A tryptophan sits on a beta strand of the target, a PAS domain-containing protein from Rhizobium, at a site where strands, helices and loops come together. The binder is a helical minibinder of 68 residues.

Target sequence: MSLTQSGSADIGSAADLAEAGVFTWDLGTDTVYADTTLAALFGFDAEVAQSGQPIIHFLDRIDAVDKPRIAQAIHEAIVTGAAYQQDYDILRPDGTRASVSAFGRCFRDAAGTPSHYAGIVCPKADERAPQDSLFWHCLQAYHLARQCGQWDMVRHLELALREFGHPLRATEAMH

Starting binder: SEEEYFEAFEWYKEEFEDSEELGEGVEYYKDYLEEIREEGDPEAFRIFGNFLLMILYIRLRRYRQRRQ

Structure prediction before any mutation:
């Protein structure tokens, strides 16, 4: 999803408008499949990230001060089924850093056993006005709906995301 | 205790006896947790130990379902 620039469709800065990275984690095999955007956020080669990697490859790229908190939050989200939201810093192998907000949830099979975990990772806005926070929550929901094939929900979320584009909206770029 | 975590990893490795891939996964988790232990943070050790054991529990349940 690409956004227009100055006076842009839905958010103030280009960093705030960056496309969120998306992943699906198969819990039975401990394999995380990440898209190109997520690979870039963590500094992985895109083909490696899309072919699948264990979760701890991703946790290793989280800033050490954040790692235990994030592992515990993911553990609790899987055990409880609650929606996950956490902010943390990624440290890429080239020494650069990305501050992100990550969102996700665990899905279970009919027997109640966790089956997969799906989510998005968004670059953080440098300054979080309430409108910017609302935008990031809507963007998370939009990407999760696409991941889960909830196409009616996707359509409604697209309409909602367009509301953030005046005067910051290009009205067209959210699609 | 910390030793109880590694004893649990050995139990999972035995339960995955017919899968070299799953057994190698257990060894990878053991090595990862050992590195955390060497860093000297008991809270981080406990958190990651519980996290990895949860993943192994889920993997074992899936392994057993597929073999029924």
């Amino acid at each position: 999803m690409s956004l227009t620039q100055s006076g842009s469709a839905d958010i103030g800065s280009a960093a705030d408008l960056a496309e969120a990275g998306v992943f699906t984690w198969d819990l039975g095999t401990d394999t995380v499949y990440a898209d190109t955007t997520l690979a870039a956020l963590f500094g992985f080669d895109a083909e490696v990230a899309q072919s699948g990697q264990p979760i701890i490859h991703f946790l290793d790229r989280i800033d050490a001060v954040d790692k235990p908190r994030i592992a515990q939050a993911i553990h609790e989200a899987i055990v409880t089924g609650a929606a996950y939201q956490q902010d943390y810093d990624i440290l890429r192998p080239d020494g650069t850093r990305a501050s992100v907000s990550a969102f996700g949830r665990c899905f279970r099979d009919a027997a109640g056993t966790p089956s997969h975990y799906a989510g998005i990772v968004c670059p953080k806005a440098d300054e979080r006005a309430p409108q910017d926070s609302l935008f990031w929550h809507c963007l998370q929901a939009y990407h999760l709906a696409r991941q889960c094939g909830q196409w009616d929900m996707v359509r409604h979320l697209e309409l909602a995301l367009r509301e953030f584009g005046h005067p910051l909206r290009a009205t067209e770029a959210m699609h | 205790s910390e030793e109880e975590y590694f004893e649990a990893f050995e139990w999972y490795k035995e339960e995955f006896e017919d899968s070299e891939e799953l057994g190698e996964g257990v060894e990878y988790y053991k090595d990862y947790l050992e590195e955390i232990r060497e860093e000297g943070d008991p809270e981080a050790f406990r958190i990651f130990g519980n996290f990895l054991l949860m993943i192994l529990y889920i993997r074992l349940r899936r392994y057993r379902q597929r073999r029924q």

All structures here are computed, so every effect on binding is a prediction and not a measurement. Each step makes replacements in the parent sequence, meaning the best design so far. At the outset, the binder cannot be placed on the target with confidence.

Step 1 changes F to L at position 51, I to W at 58 and R to Y at 62, and the variant comes out behind in the prediction. All three lie in binder helix 3. Neither version has a reliable pose, so contacts cannot explain the difference.

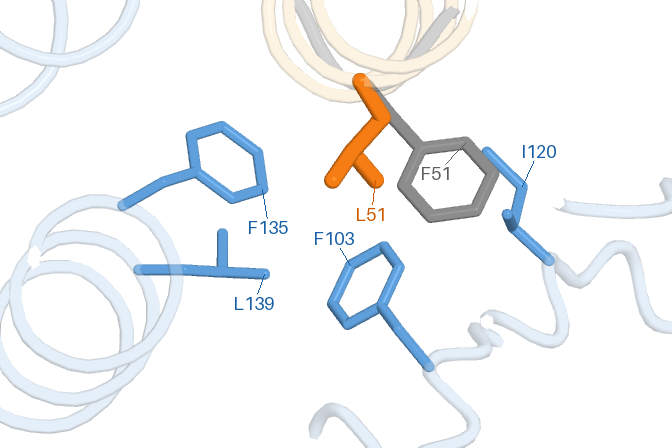
F to L at position 51 near target F103, I120, F135 and L139, with the parent overlaid on the variant's pose (old side chain gray, new one orange, target residues blue). In every panel, a dashed line is a polar contact in that particular model; the text counts only contacts that most of the models share.

Step 2 replaces R with H at position 59, and predicted affinity decreases. Helix 3 trades a long, positive side chain for a shorter, mostly neutral ring, but its partners on the target remain uncertain.

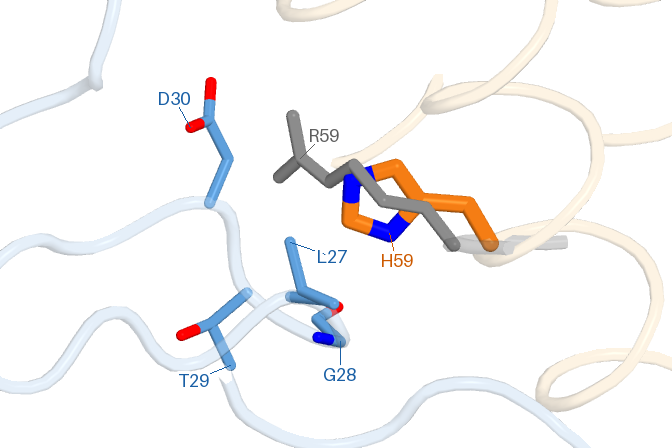
R to H at position 59, with target L27, G28, T29 and D30.

Step 3 combines F to A at position 48, N to R at 50 and R to Q at 61, leaving predicted affinity about the same. These helix 3 replacements yield no trustworthy placement, and the parent sequence stays.

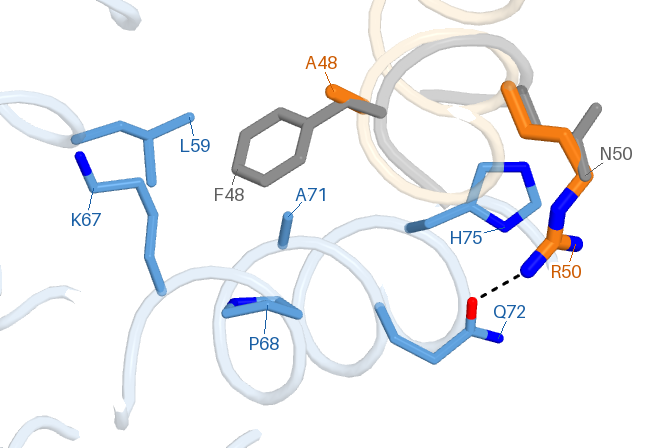
F to A at position 48 and N to R at 50, near target K67, P68, A71 and H75.

In step 4, F to H at position 48, F to M at 51 and R to Q at 62 give what is expected to be a weaker binder. Helix 3 loses two phenyl rings and a charge, though without a settled pose the cause is unclear.

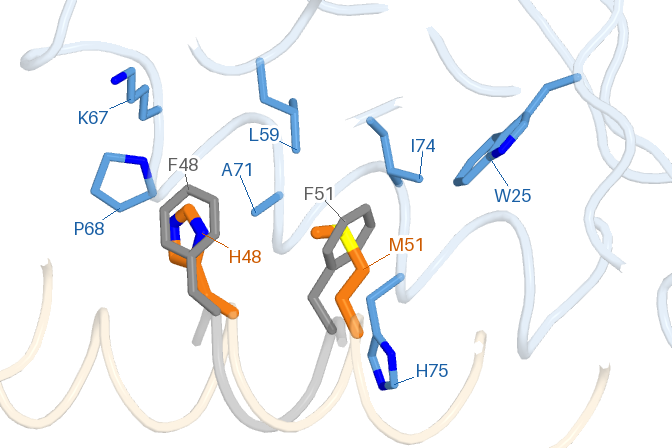
F to M at position 51 and F to H at 48, near target W25, L59, K67 and A71.

Step 5 changes Y to L at position 28, and predicted affinity increases. The binder now has a credible pose, with L28 in helix 2 resting against target P54 and I56. A compact, nonpolar side chain probably suits this hydrophobic patch better than a large ring bearing a hydroxyl. L28 enters the parent sequence.

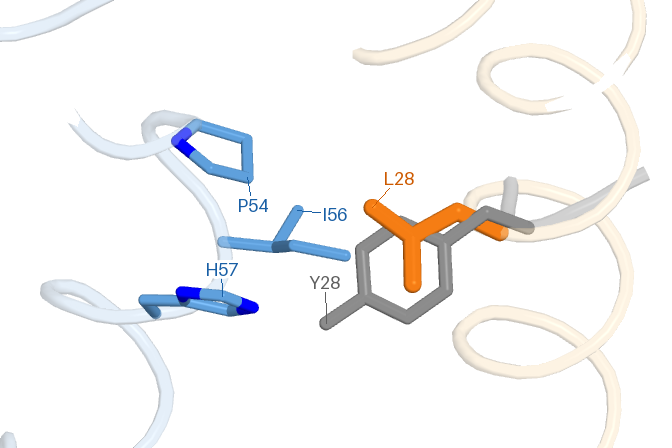
Y to L at position 28, with target P54, I56 and H57.

Step 6 brings Y to K at position 32, A to V at 44 and R to K at 61, and the variant comes out far ahead in the prediction. In helix 2, K32 keeps the contact that Y32 makes with target I56 and adds a salt bridge to target D60. Lysine can do both because its charge sits at the end of a hydrocarbon stem. In helix 3, V44 lies against target P68 as alanine does, while K61 touches target T113 without arginine's hydrogen bond.

Elsewhere, binder F48 exchanges target P68 for I56, binder Y29 leaves target I56, and binder I47 leaves target A71. The salt bridge is a plausible contributor, but no replacement is tested alone. All three are carried forward.

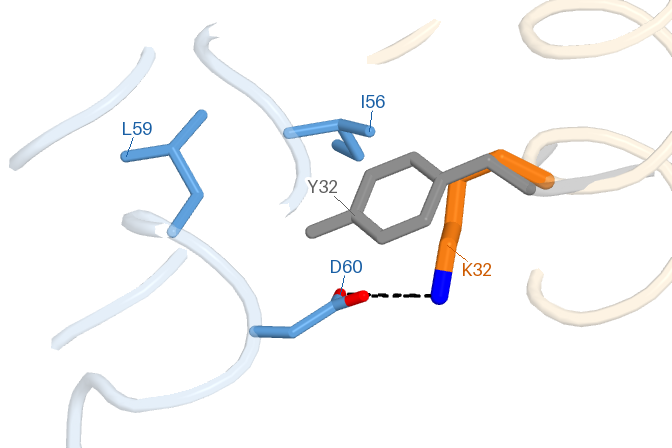
Y to K at position 32, with target I56, L59 and D60.

With S to G at position 1, L to F at 28 and K to Y at 32, step 7 sharply decreases predicted affinity. The binder shifts: F28 now meets target V22, A34 and D35, while Y32 lies along target V22, F23 and T24 and hydrogen-bonds to the backbone of F23 and G119. Their former contacts with target P54, I56 and D60 vanish, and helix 3 gives up contacts with target I56, D30 and T29. Position 1 has no lasting partner in either form. The two rings may fit the original patch poorly.

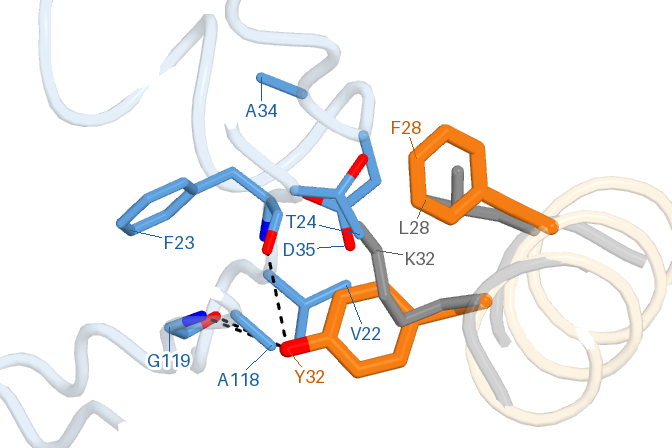
K to Y at position 32 and L to F at 28, near target V22, F23, T24, A34 and D35, with the parent overlaid on the variant's pose.

Step 8 makes L to F at position 28, K to S at 32 and I to L at 58, and the result is expected to be a much weaker binder. Its placement is unreliable. Serine is too short to copy lysine's reach across target I56 and lacks the charge to pair with D60. The parent's I58 nestles against target L27 and P114, so each replacement alters an interface residue and any could contribute.

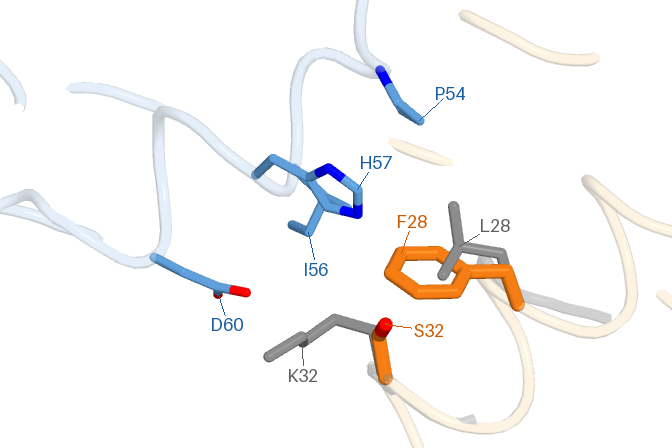
L to F at position 28 and K to S at 32, overlaid on the parent's pose beside target P54, I56, H57 and D60.

Step 9 tries L to I at position 22, L to M at 28 and K to V at 32, and comes out far behind in the prediction. No dependable pose remains. The parent's L22 only grazes target G28, so suspicion falls more on the other two helix 2 positions, where methionine is more flexible than leucine and valine cannot form the salt bridge to target D60.

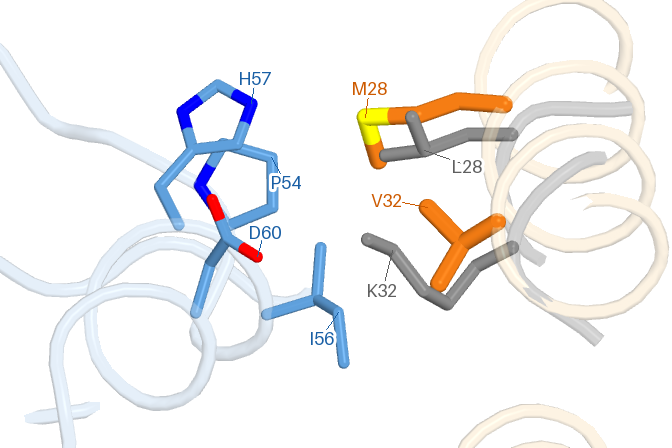
L to M at position 28 and K to V at 32, with target P54, I56, H57 and D60.

In step 10, E becomes F at position 43, N becomes H at 50 and R becomes T at 62, and predicted affinity decreases greatly. Position 43 still lacks a steady partner, and position 50 still only brushes target H75. The parent's R62 lies against target G28 and S115, forms a salt bridge with D109 and hydrogen-bonds to the P114 backbone. Threonine keeps only target G28, against which binder R59 no longer packs. Losing arginine's reach and charge is the likeliest explanation.

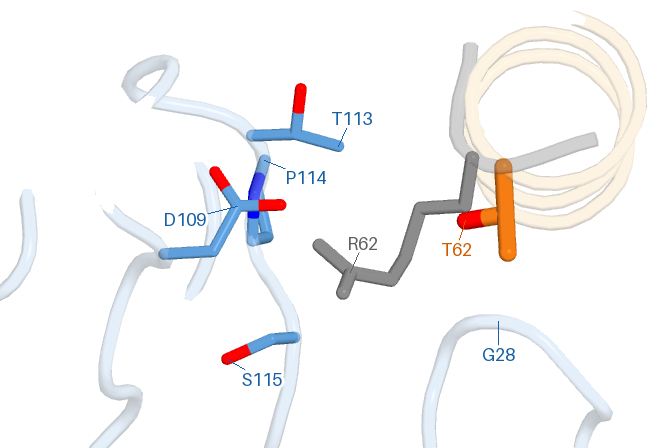
R to T at position 62, with target G28, D109, T113, P114 and S115.

Step 11 changes F to D at position 48, M to Q at 54 and Q to K at 65, and the variant is expected to be a far weaker binder. In the parent, F48 touches target I56, K67 and A71, M54 touches target H75 and I78, and Q65 hydrogen-bonds to target T113. The variant docks differently, with D48 at target R105 and F107, Q54 at target F135 and L139, and K65 at target E19. The new salt bridges to R105 and E19 apparently do not make up for the original nonpolar packing.

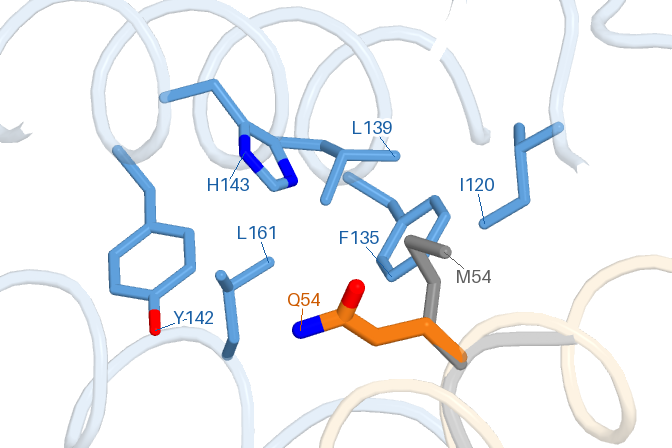
M to Q at position 54 near target F135, L139, Y142 and H143, with the parent overlaid on the variant's pose.

Step 12, with L to K at position 28, V to T at 44 and N to R at 50, comes out far behind in the prediction. T44 keeps the contact with target P68, R50 skims target H75 as asparagine does, and binder I47 gains target A71. The clearest loss is at position 28, where lysine hardly reaches target P54 and leaves I56. This again suggests that the patch favors leucine's nonpolar shape.

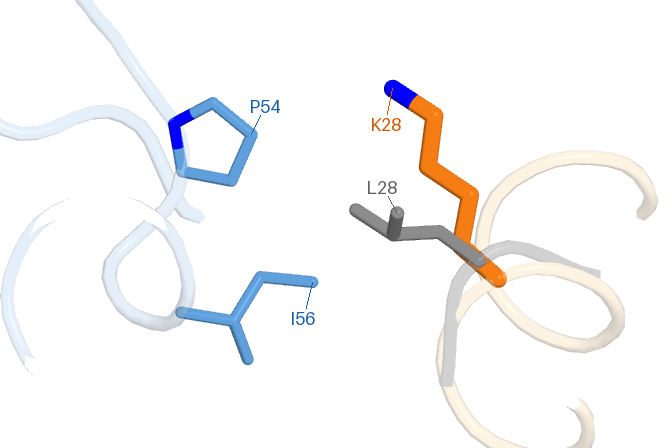
L to K at position 28, with target P54 and I56.

Step 13 replaces E with K at position 17, and predicted affinity decreases steeply. The parent's E17 sits in a loop with no lasting target contact, yet reversing its charge leaves the pose uncertain. The contacts do not explain this result.

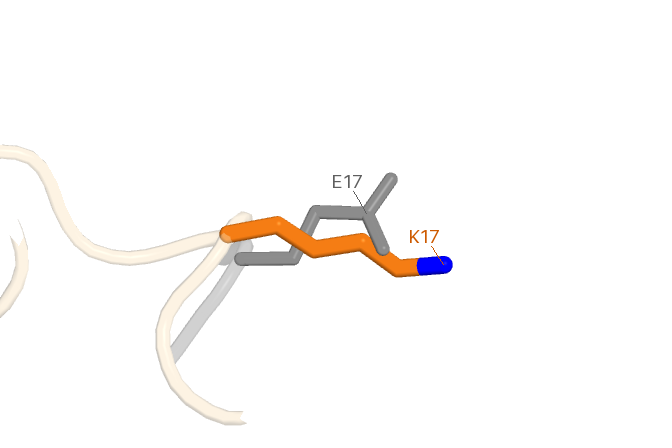
E to K at position 17, with no target residue near enough to draw.

Step 14 introduces V to E at position 44, R to I at 59 and Q to R at 65, giving what is expected to be a much weaker binder. It cannot be placed reliably. The parent's R59 runs along target G28, T29 and D30 and hydrogen-bonds to the backbone of the first two, which an isoleucine side chain cannot do. A charge beside target P68, or disruption of the Q65 hydrogen bond to target T113, may add to the cost.

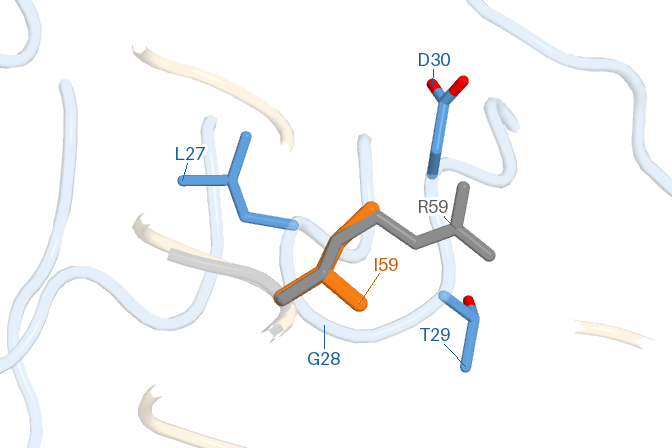
R to I at position 59, overlaid on the parent's pose beside target L27, G28, T29 and D30.

In step 15, L to I at position 28, K to L at 32 and R to L at 59 put the variant far behind in the prediction. Again the pose is unresolved. Leucine can supply neither the salt bridge to target D60 nor the hydrogen bonds to target G28 and T29, so hydrophobic bulk seems a poor substitute at 32 and 59. The share due to I28 is unknown.

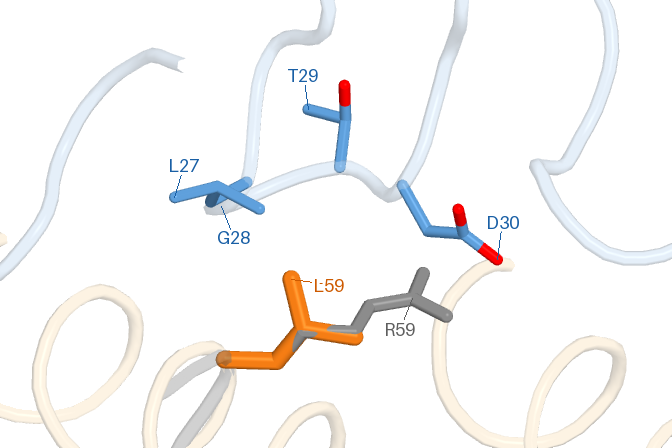
R to L at position 59, overlaid on the parent's pose beside target L27, G28, T29 and D30.

Step 16 changes I to M at position 47, F to Y at 51 and R to M at 62, and predicted affinity decreases by a wide margin. No convincing pose emerges. In the parent, I47 leans on target P68 and Q72, and F51 sits among target W25, I55, L59, A71, I74 and H75. A hydroxyl may be hard to bury in this largely nonpolar pocket, but methionine at 62 also removes the charge that pairs with target D109, and the effects cannot be separated.

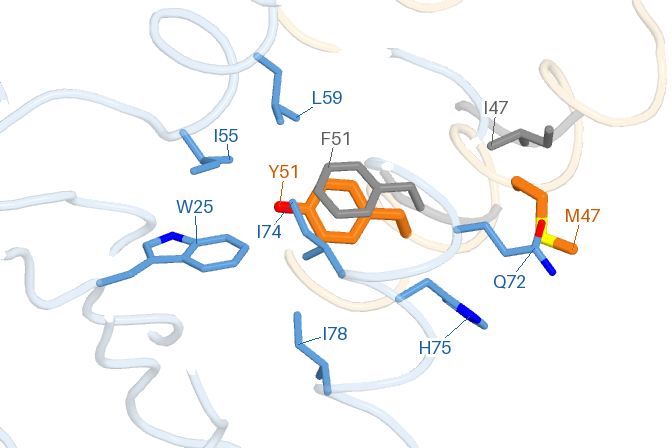
F to Y at position 51 and I to M at 47, near target W25, I55, L59, Q72, I74 and H75.

Step 17 combines L to A at position 22, Y to G at 29 and R to L at 62, and is expected to give a far weaker binder. A22 loses the faint contact with target G28, and G29 loses tyrosine's hydrogen bond to target D30. L62 touches target G28 and T113 but cannot keep arginine's polar links. Binder Q65 gains a hydrogen bond to target D109, while I58 leaves target L27 and R59 loses its hydrogen bond to target T29. The lost polar contacts probably matter, and glycine may also loosen helix 2.

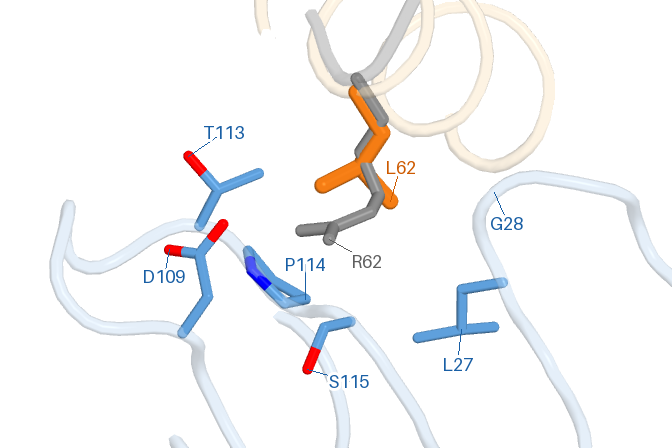
R to L at position 62, with target L27, G28, D109, T113, P114 and S115.

Step 18 makes G to L at position 23, L to F at 52 and R to K at 67, and the variant comes out ahead in the prediction. In helix 3, L52 has no steady partner, whereas the larger F52 reaches target I56. Binder F48 releases that same residue, Y29 gains packing against target D30, and R62 loses its hydrogen bond to the target P114 backbone. Positions 23 and 67 make no stable target contact before or after. The new aromatic contact may help, as may leucine's greater helix propensity in helix 2. All three replacements are kept.

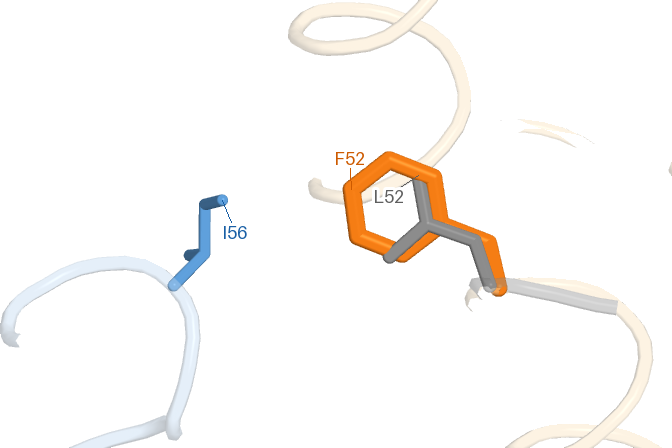
L to F at position 52, with target I56.

The best design overall is the one from step 18, which carries L23, L28, K32, V44, F52, K61 and K67 from steps 5, 6 and 18. It has a confidently modelled interface and is expected to be a far stronger binder than the starting design.

Final binder: SEEEYFEAFEWYKEEFEDSEELLEGVELYKDKLEEIREEGDPEVFRIFGNFFLMILYIRLKRYRQRKQ

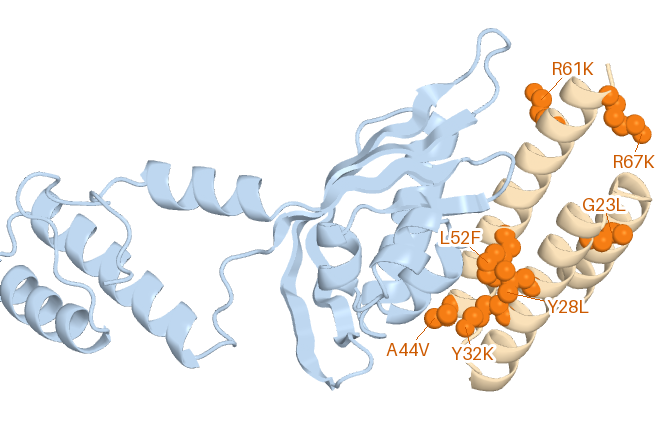
The whole final complex, with the target pale blue, the binder pale orange and the side chains that differ from the start as orange spheres.

The predictions favor a binder with a hydrophobic face along helix 3. At its center, F51 fills the pocket around target W25. Around it, V44, I47, F48 and M54 cover the target helix from K67 to I78, I55 meets target W25 and D30, and I58 meets target L27 and P114. The patch at target P54 and I56 favors leucine at binder position 28, the only gain traced to a single replacement, and the best design adds F52 against target I56.

At the edges, the predictions favor long side chains that both pack and make polar contacts: K32 with target D60, Y29 with target D30, R59 with the backbone of target G28 and T29, and R62 with target D109. Binder K61 and Q65 complete this rim at target T113.

They disfavor aromatic or charged residues at binder position 28, uncharged substitutes at 32, 59 and 62, and added polarity on the hydrophobic face, although most of this evidence comes from combined replacements. They also disfavor lysine at position 17, a reminder that a residue with no steady target contact can still matter to predicted binding.